# A helical minibinder against a Bacteroides DUF2693 protein

The surface covered by this binder was largely a run of strands on a DUF2693 domain-containing protein from Bacteroides, mixing exposed hydrophobic side chains with polar and charged groups. The binder, 94 residues long, met it mainly through its first two helices.

Target sequence: MTKEKRLIATNKTEEERDRLTEVWKKRIVSEKGYSETIAERIAEKVKSLADYMQYGHAIIAYYRQNGSFQLVTGTLISYSKDFHHSYDMKQVHSTFIFWCMEEKGWRTFQIENFLDWKPIV

Starting binder: SKKKKKLTKEEKKIMNIIKPKAASLLIDIAIAFPGKEQFPKLVNDFVNSLPEDEKAEKLELLIKKLKEQLAKNPDGVISDEELEEIMEEVRNAN

Backbone model:
Amino acid sequence: MTKEKRLIATNKTEEERDRLTEVWKKRIVSEKGYSETIAERIAEKVKSLADYMQYGHAIIAYYRQNGSFQLVTGTLISYSKDFHHSYDMKQVHSTFIFWCMEEKGWRTFQIENFLDWKPIV
Amino acid sequence: SKKKKKLTKEEKKIMNIIKPKAASLLIDIAIAFPGKEQFPKLVNDFVNSLPEDEKAEKLELLIKKLKEQLAKNPDGVISDEELEEIMEEVRNAN
């Protein structure tokens, strides 16, 4: 693959990820009534979380659909092993899946219920 | 100032969640609390035991008190006894 083809492929991938972030932003506005600015910030944080958890562990704060507050540690490192295919964030429409270390199982949150995250380890 | 604003159900839900800065502070506390692998569960259990209309306010109060305690403690660690006392203090606050 030439240098030019790699740069073009990189740009297309970033455009697809930007389009995904726009989808998440619109859902956050629709479901929570946040401003577009706040929703965009939330969507960008979720994108960064998805990127990081493929290679690391994160601490995550979110609300379950029933209103329960959750502070957990999570990862996507074992995703390919458990699901037998690569993680693809472009398939995330509203439901974000992760391995919860505390509960020793796969858990989900809806994008609009996300609060914040930071890397650990 | 141009139109009277009414709170929707969604706006009330947003007001009944913790502020973004509070969530960030809680995460910072959890990272600084490395000897307490149970800390996330303890926070979850505490908050989710509270009346619904008190959860967000008291979680933010808990975060404030934990930050204050960490600043007082020379080793940057909160003991199990200190955590329990702070949680009980927050539960009973008006």

All structures and outcomes here are model-based predictions, and none has been tested experimentally.

At the start, the binder's first helix lay against the target's Tyr63, Phe69 and Leu115 to Lys118, and its second followed the target strand from Ser68 to Leu71. Each candidate was made from the best design so far and compared with it. Substitutions are always in the binder.

## 1. Position 27

For valine in place of Ile27, the predicted effect on binding was unfavorable. The shorter side chain still touched the target's Asp116, Trp117 and Lys118, but exchanged Ala61 for Ile59. Elsewhere, the binder gained some contacts, while its Ile18 left the target's Leu115 and its Asn44 no longer rested against Leu71. The rearranged fit may have been less snug.

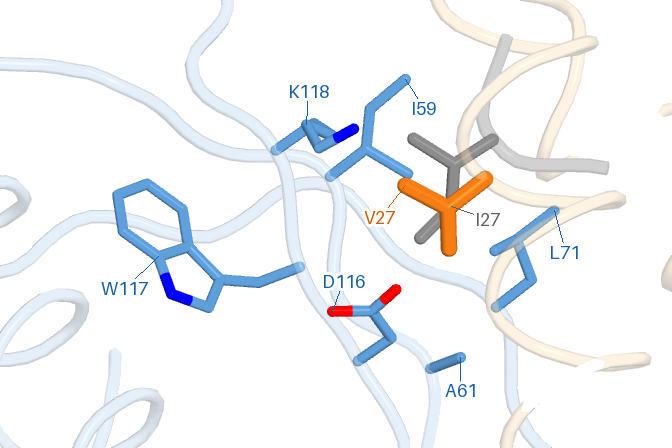
Valine (orange) in place of Ile27 (gray), with target residues in blue, including Ile59, Ala61 and Lys118. Dashes in these pictures mark polar contacts in a single prediction; the discussion ignores those that don't recur across predictions.

## 2. Positions 24, 28 and 44

Following substitution of asparagine in place of Ser24, tyrosine in place of Asp28 and serine in place of Asn44, the modelled complex showed greatly impaired binding. Asn24 kept the hydrogen bond to the target's Asp116. Tyr28 touched the target's Lys118 but, being uncharged, lost the salt bridge. Ser44 kept the hydrogen bond to the target's Leu71 backbone but lost the packing against Gln70 and Leu71. Either loss could have mattered.

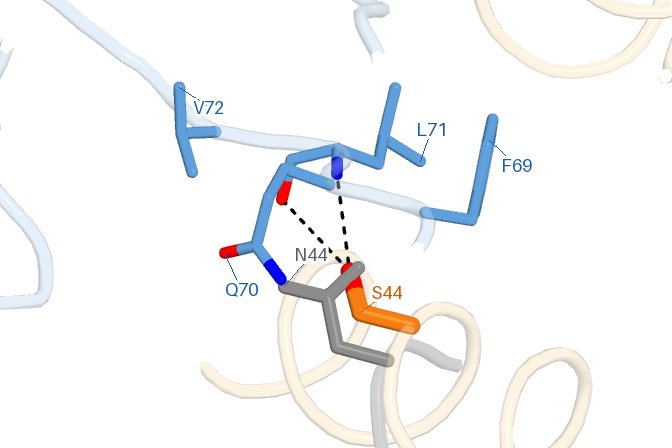
Serine in place of Asn44, beside the target's Gln70 and Leu71.

## 3. Position 44

Scoring lysine in place of Asn44 suggested much poorer binding. Lysine touched only the target's Gln70, giving up both packing and backbone hydrogen bonding at Leu71. A short amide probably suited this strand better than a long, flexible, charged chain.

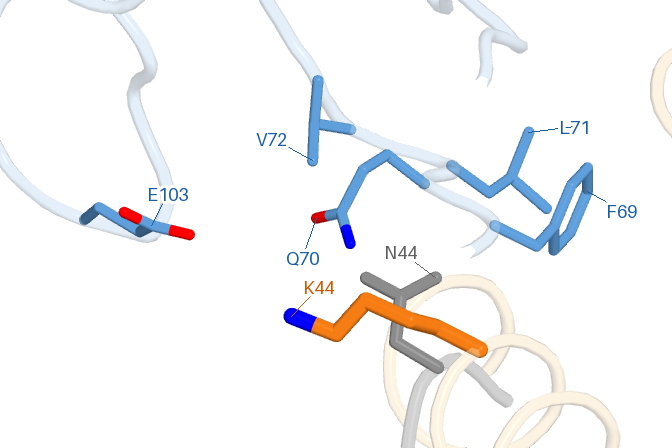
Lysine in place of Asn44, near the target's Gln70 and Leu71.

## 4. Positions 20, 27 and 40

For leucine in place of Pro20, valine in place of Ile27 and tyrosine in place of Pro40, the predicted effect on binding was favorable. Pro20 had made no steady contact, whereas leucine reached a hydrophobic patch formed by the target's Tyr34, Ile42 and Leu115. Tyr40 kept proline's contact with the target's Leu71 and extended to Thr73 and Glu102. Val27 again traded the target's Ala61 for Ile59.

The binder's Asn16 also gained hydrogen bonds to the target's Lys32 and Tyr34, while its Ile17 and Ile18 lost their hold on Tyr63. Since valine alone had hurt, the gain probably came from one or both proline replacements, which added surface and may have favored helix formation. All three substitutions were carried forward.

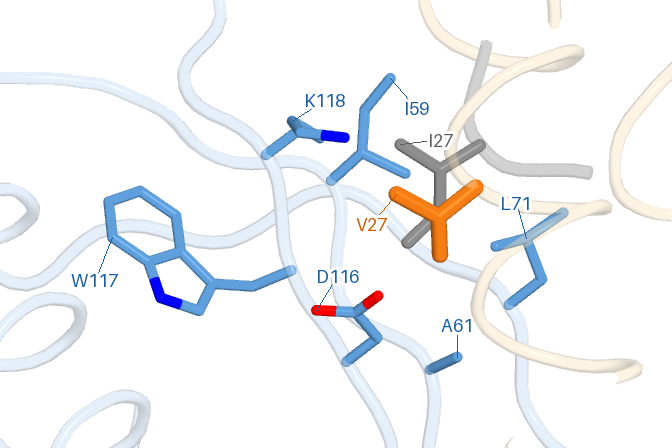
Valine in place of Ile27, near the target's Ile59, Ala61 and Trp117.

## 5. Positions 17, 40 and 47

With valine in place of Ile17, aspartate in place of Tyr40 and alanine in place of Val47, the modelled complex showed severely impaired binding. No reliable binding arrangement emerged. All three substitutions shrank side chains that had touched the target, at Tyr34, Leu71 and Phe69 respectively. Aspartate might also have been repelled by the target's Glu102.

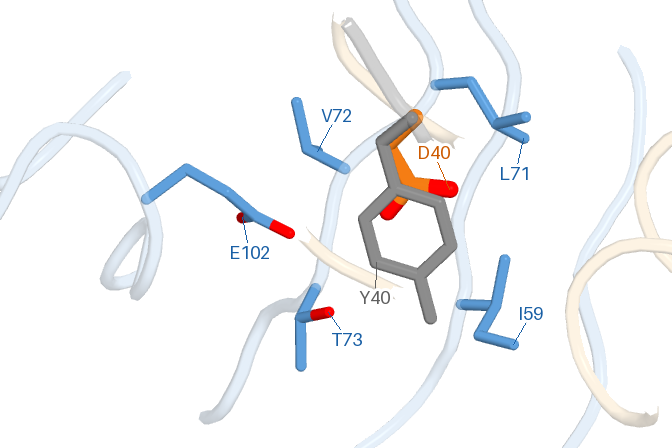
Aspartate in place of Tyr40, with the target's Leu71, Thr73 and Glu102.

## 6. Positions 23, 31 and 44

Scoring phenylalanine in place of Ala23, lysine in place of Ile31 and methionine in place of Asn44 suggested much poorer binding. The binder could not be placed with confidence, so the causes are conjectural. Phenylalanine may have crowded the target's Leu115, lysine brought charge to a position beside the target's hydrophobic Ile59 and Ile120, and methionine lacked asparagine's hydrogen-bonding amide.

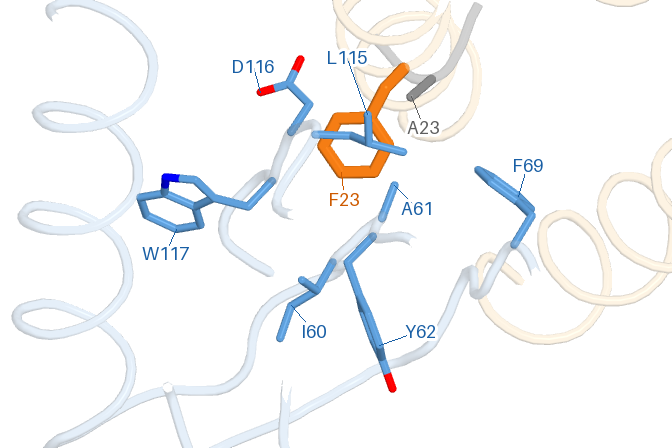
Phenylalanine in place of Ala23, overlaid on the earlier design's pose near the target's Ala61, Phe69 and Leu115.

## 7. Positions 23, 40 and 48

For serine in place of Ala23, isoleucine in place of Tyr40 and leucine in place of Asn48, the predicted effect on binding was strongly unfavorable. Ser23 still touched the target's Leu115, and Ile40 exchanged the target's Thr73 for Ile59. Asn48 had rested against the target's Ser68 and Phe69 and hydrogen bonded to the Phe69 backbone, but leucine made no lasting contact. That loss was a plausible cause, though not an isolated one.

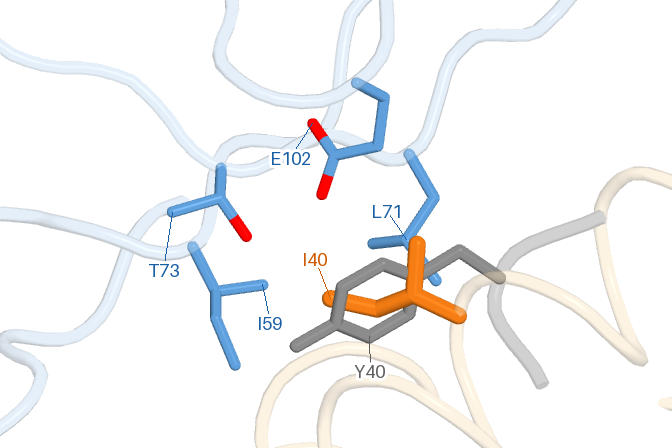
Isoleucine in place of Tyr40, near the target's Ile59, Leu71 and Glu102.

## 8. Position 23

Following substitution of leucine in place of Ala23, the modelled complex showed impaired binding. Leucine added the target's Tyr63 and Phe69 to the existing Leu115 contact. However, the binder's Asn16 lost its hydrogen bonds, its Lys19 left the target's Tyr63, and its Asp28 came near the target's like-charged Asp116. The extra bulk may have displaced the helix, costing more than it gained locally.

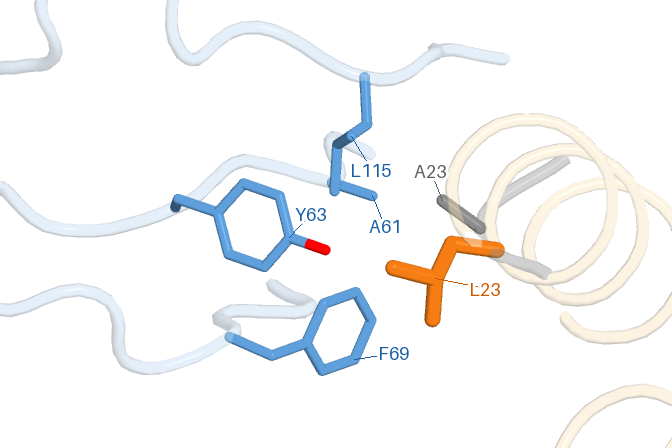
Leucine in place of Ala23, among the target's Tyr63, Phe69 and Leu115.

## 9. Positions 16, 37 and 40

Scoring tyrosine in place of Asn16, leucine in place of Glu37 and tryptophan in place of Tyr40 suggested much poorer binding. The prediction settled on no dependable complex. The original residues had engaged the target's Lys32 and Tyr34 at one end and the area around Glu102 at the other. Disturbing either end could have been responsible.

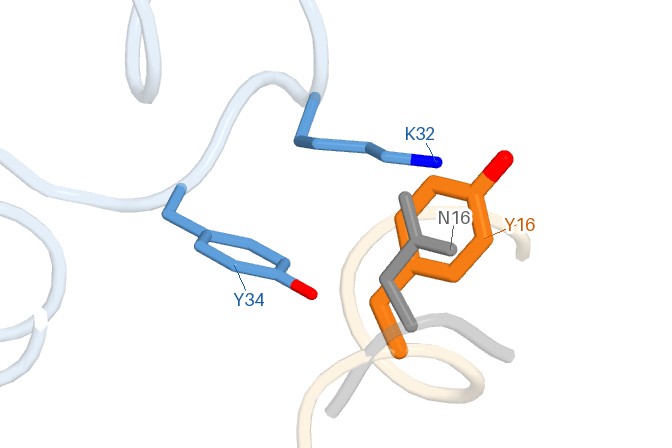
Tyrosine in place of Asn16, with the target's Lys32 and Tyr34.

## 10. Position 48

For phenylalanine in place of Asn48, the predicted effect on binding was strongly unfavorable. The ring found no stable partner, and the hydrogen bond to the target's Phe69 backbone disappeared. The binder's Val43 and Asn44 also lost packing against the same strand. Although the target's Phe69 is aromatic, what position 48 apparently needed was a polar group for its backbone.

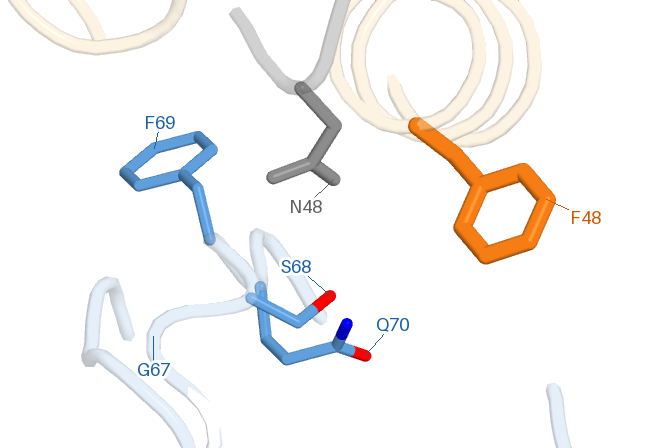
Phenylalanine in place of Asn48, near the target's Ser68 and Phe69.

## 11. Position 47

With isoleucine in place of Val47, the modelled complex showed improved binding. Both side chains touched the target's Phe69, and isoleucine's extra carbon may have filled the space beside that ring better. The binder's Asn16 lost one hydrogen bond, but its Lys36, Phe39 and Tyr40 gained contacts with the target's Ile59, Leu71 and Val72 respectively, suggesting a better-seated second helix. This became the best design so far.

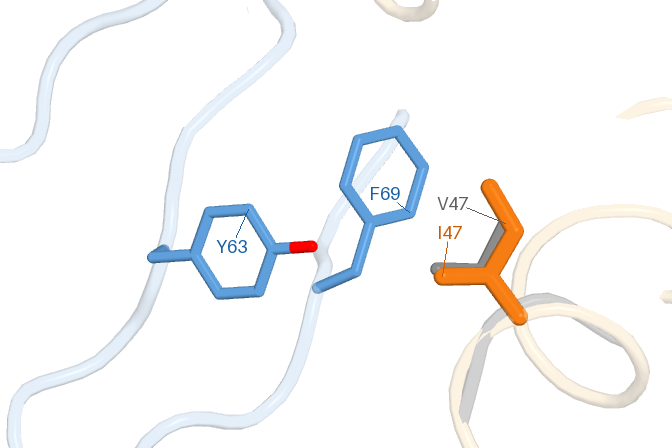
Isoleucine in place of Val47, near the target's Tyr63 and Phe69.

## 12. Position 28

Scoring glutamate in place of Asp28 suggested much poorer binding. The charge was unchanged, yet the salt bridge to the target's Lys118 dwindled to a glancing contact. The longer chain probably positioned its carboxylate less well.

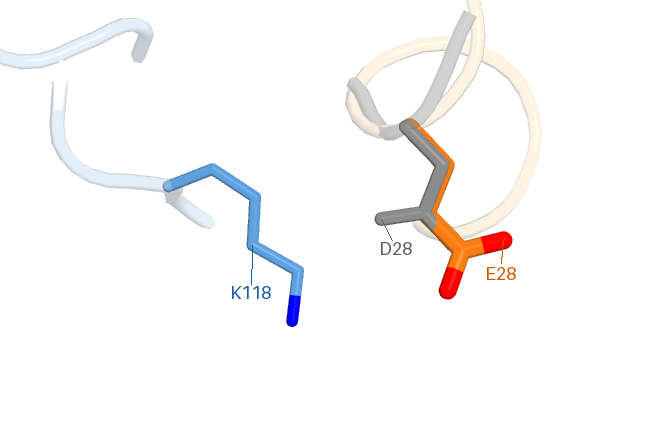
Glutamate in place of Asp28, with the target's Lys118.

## 13. Positions 36, 40 and 48

For tyrosine in place of Lys36, leucine in place of Tyr40 and tryptophan in place of Asn48, the predicted effect on binding was strongly unfavorable. Tyr36 preserved contact with the target's Ile59 and Ile120. Leu40 kept the hydrophobic partners but lost the target's Glu102 and Thr73, to which tyrosine had by now formed a hydrogen bond. Trp48 touched the target's Arg64 and Ser68 without bonding to Phe69. Both lost hydrogen bonds may have contributed.

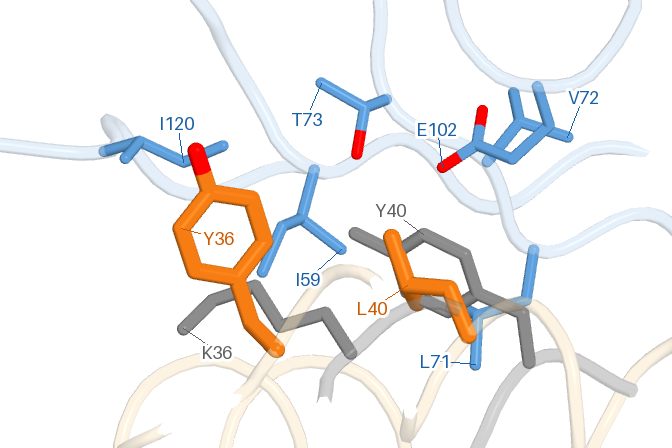
Leucine in place of Tyr40 and tyrosine in place of Lys36, near the target's Ile59, Leu71, Thr73 and Ile120.

## 14. Position 37

Following substitution of methionine in place of Glu37, the modelled complex showed greatly impaired binding. Methionine kept contact with the target's Glu102 and removed a pairing of like charges, which might have been expected to help. The local contacts therefore did not explain the result. The cost may have been indirect, since the binder's Tyr40 lost the target's Val72 and its hydrogen bond to Thr73.

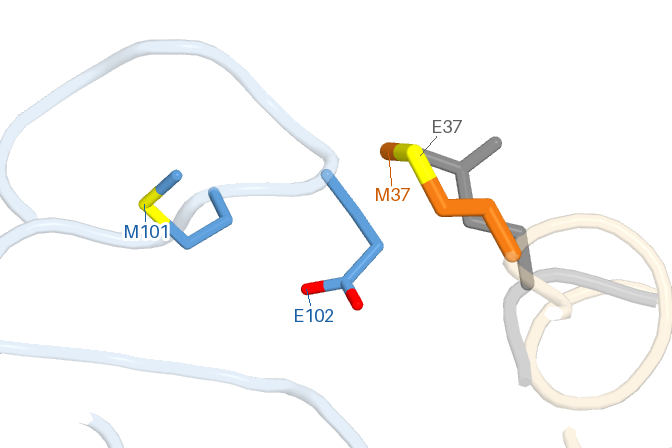
Methionine in place of Glu37, near the target's Met101 and Glu102.

## 15. Position 24

Scoring histidine in place of Ser24 suggested essentially unchanged binding. Histidine preserved the hydrogen bond to the target's Asp116 and added packing against it, to no evident benefit. The position seemed to have room for a larger polar group. Serine was retained.

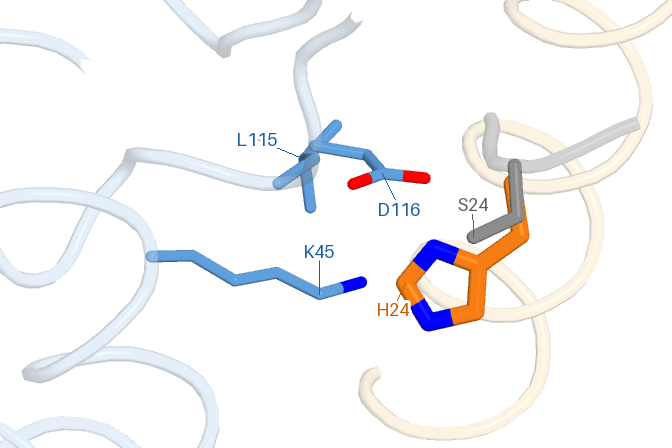
Histidine in place of Ser24, near the target's Lys45 and Asp116.

## 16. Position 20

For serine in place of Leu20, the predicted effect on binding was unfavorable. Serine only brushed the target's Tyr34 and Leu115 and lost Ile42 altogether. This supported the inference that leucine helped by covering that hydrophobic patch.

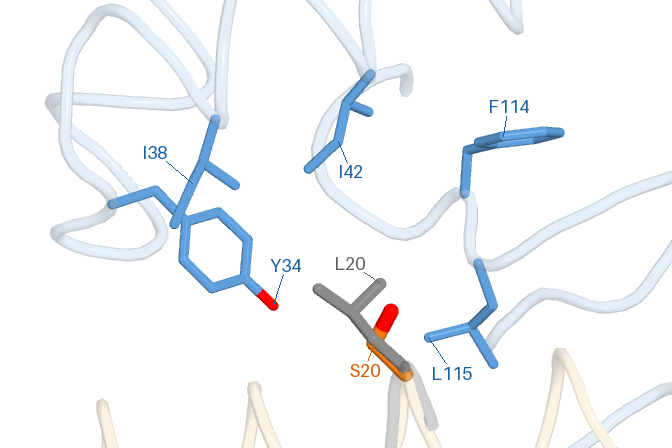
Serine in place of Leu20, near the target's Tyr34, Ile42 and Leu115.

## 17. Position 19

With tryptophan in place of Lys19, the modelled complex showed impaired binding. Lysine had touched the target's Tyr63, and tryptophan also reached Phe69 and Leu115. Meanwhile, the binder's second helix lost contacts with the target's Ile59 and Glu102 and the hydrogen bond to Thr73. As at position 23, added bulk may have unsettled the fit elsewhere.

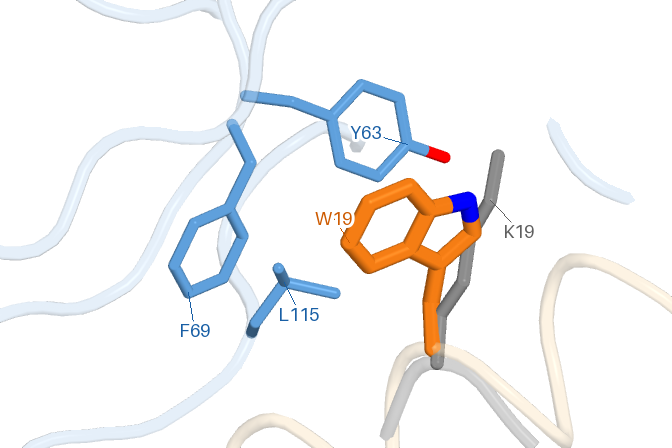
Tryptophan in place of Lys19, near the target's Tyr63, Phe69 and Leu115.

## 18. Positions 19, 27 and 44

Scoring phenylalanine in place of Lys19, tryptophan in place of Val27 and leucine in place of Asn44 suggested much poorer binding. No trustworthy placement of the binder was found. Tryptophan may have been too large for valine's site between the target's Ile59 and Trp117, and leucine had no polar side chain to offer the target's Leu71 backbone. The individual effects could not be separated.

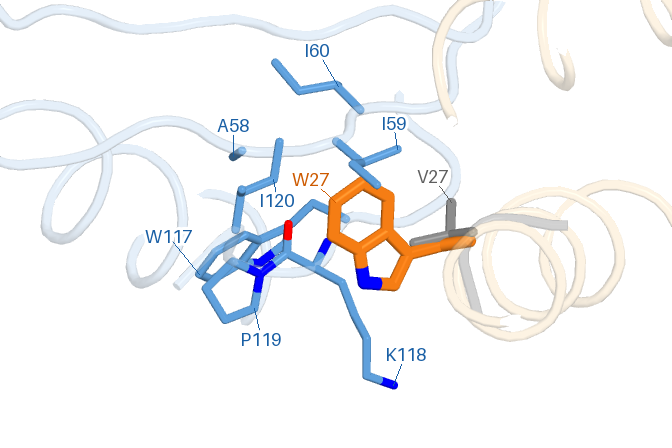
Tryptophan in place of Val27, overlaid on the earlier design's pose near the target's Ile59, Trp117 and Lys118.

## 19. Position 27

For histidine in place of Val27, the predicted effect on binding was strongly unfavorable. Histidine touched only the target's Lys118, losing Ile59, Asp116 and Trp117, and the binder's second helix also shed contacts. A polar ring apparently fitted poorly where a compact aliphatic group had sat.

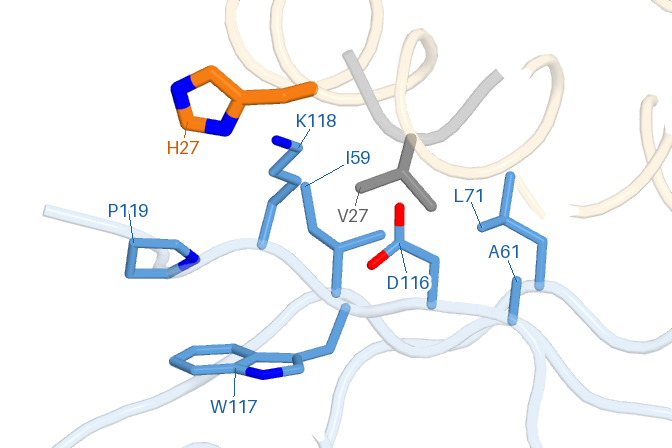
Histidine in place of Val27, near the target's Ile59, Trp117 and Lys118.

## The final design and what the predictions favor

The best design overall was candidate 11, which differed from the start by Leu20, Val27, Tyr40 and Ile47. Its predicted binding was far better than the starting design's, and its interface was modelled with confidence.

Final binder: SKKKKKLTKEEKKIMNIIKLKAASLLVDIAIAFPGKEQFYKLVNDFINSLPEDEKAEKLELLIKKLKEQLAKNPDGVISDEELEEIMEEVRNAN

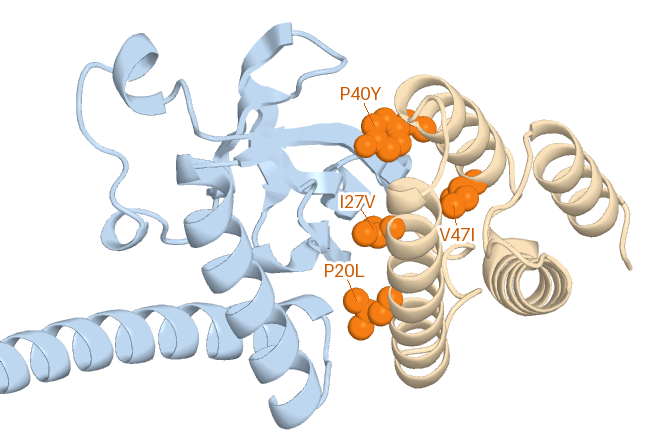
The final complex, with the target in pale blue, the binder in pale orange and the side chains that differ from the start as orange spheres.

On the binder's first helix, the predictions favored a hydrophobic leucine at position 20 for the target's Tyr34, Ile42 and Leu115, a small alanine at 23, and a branched aliphatic residue at 27, where valine was not itself shown to improve on isoleucine. They preferred aspartate at 28 for the salt bridge with the target's Lys118. Serine and histidine served about equally at 24, opposite the target's Asp116.

On the second helix, they favored asparagines at 44 and 48 for the target's Leu71 and Phe69 backbone, and isoleucine at 47 against the Phe69 ring. Tyrosine at 40 combined hydrophobic contact with a hydrogen bond to the target's Thr73, although it was never varied alone. Glutamate was preferred to methionine at 37, for unclear reasons.

The predictions argued against added bulk at 19 and 23, a small polar residue at 20, rings at 27, a longer acid at 28, and replacing either strand-binding asparagine. Extra contacts at one position tended not to pay when the rest of the interface lost its fit.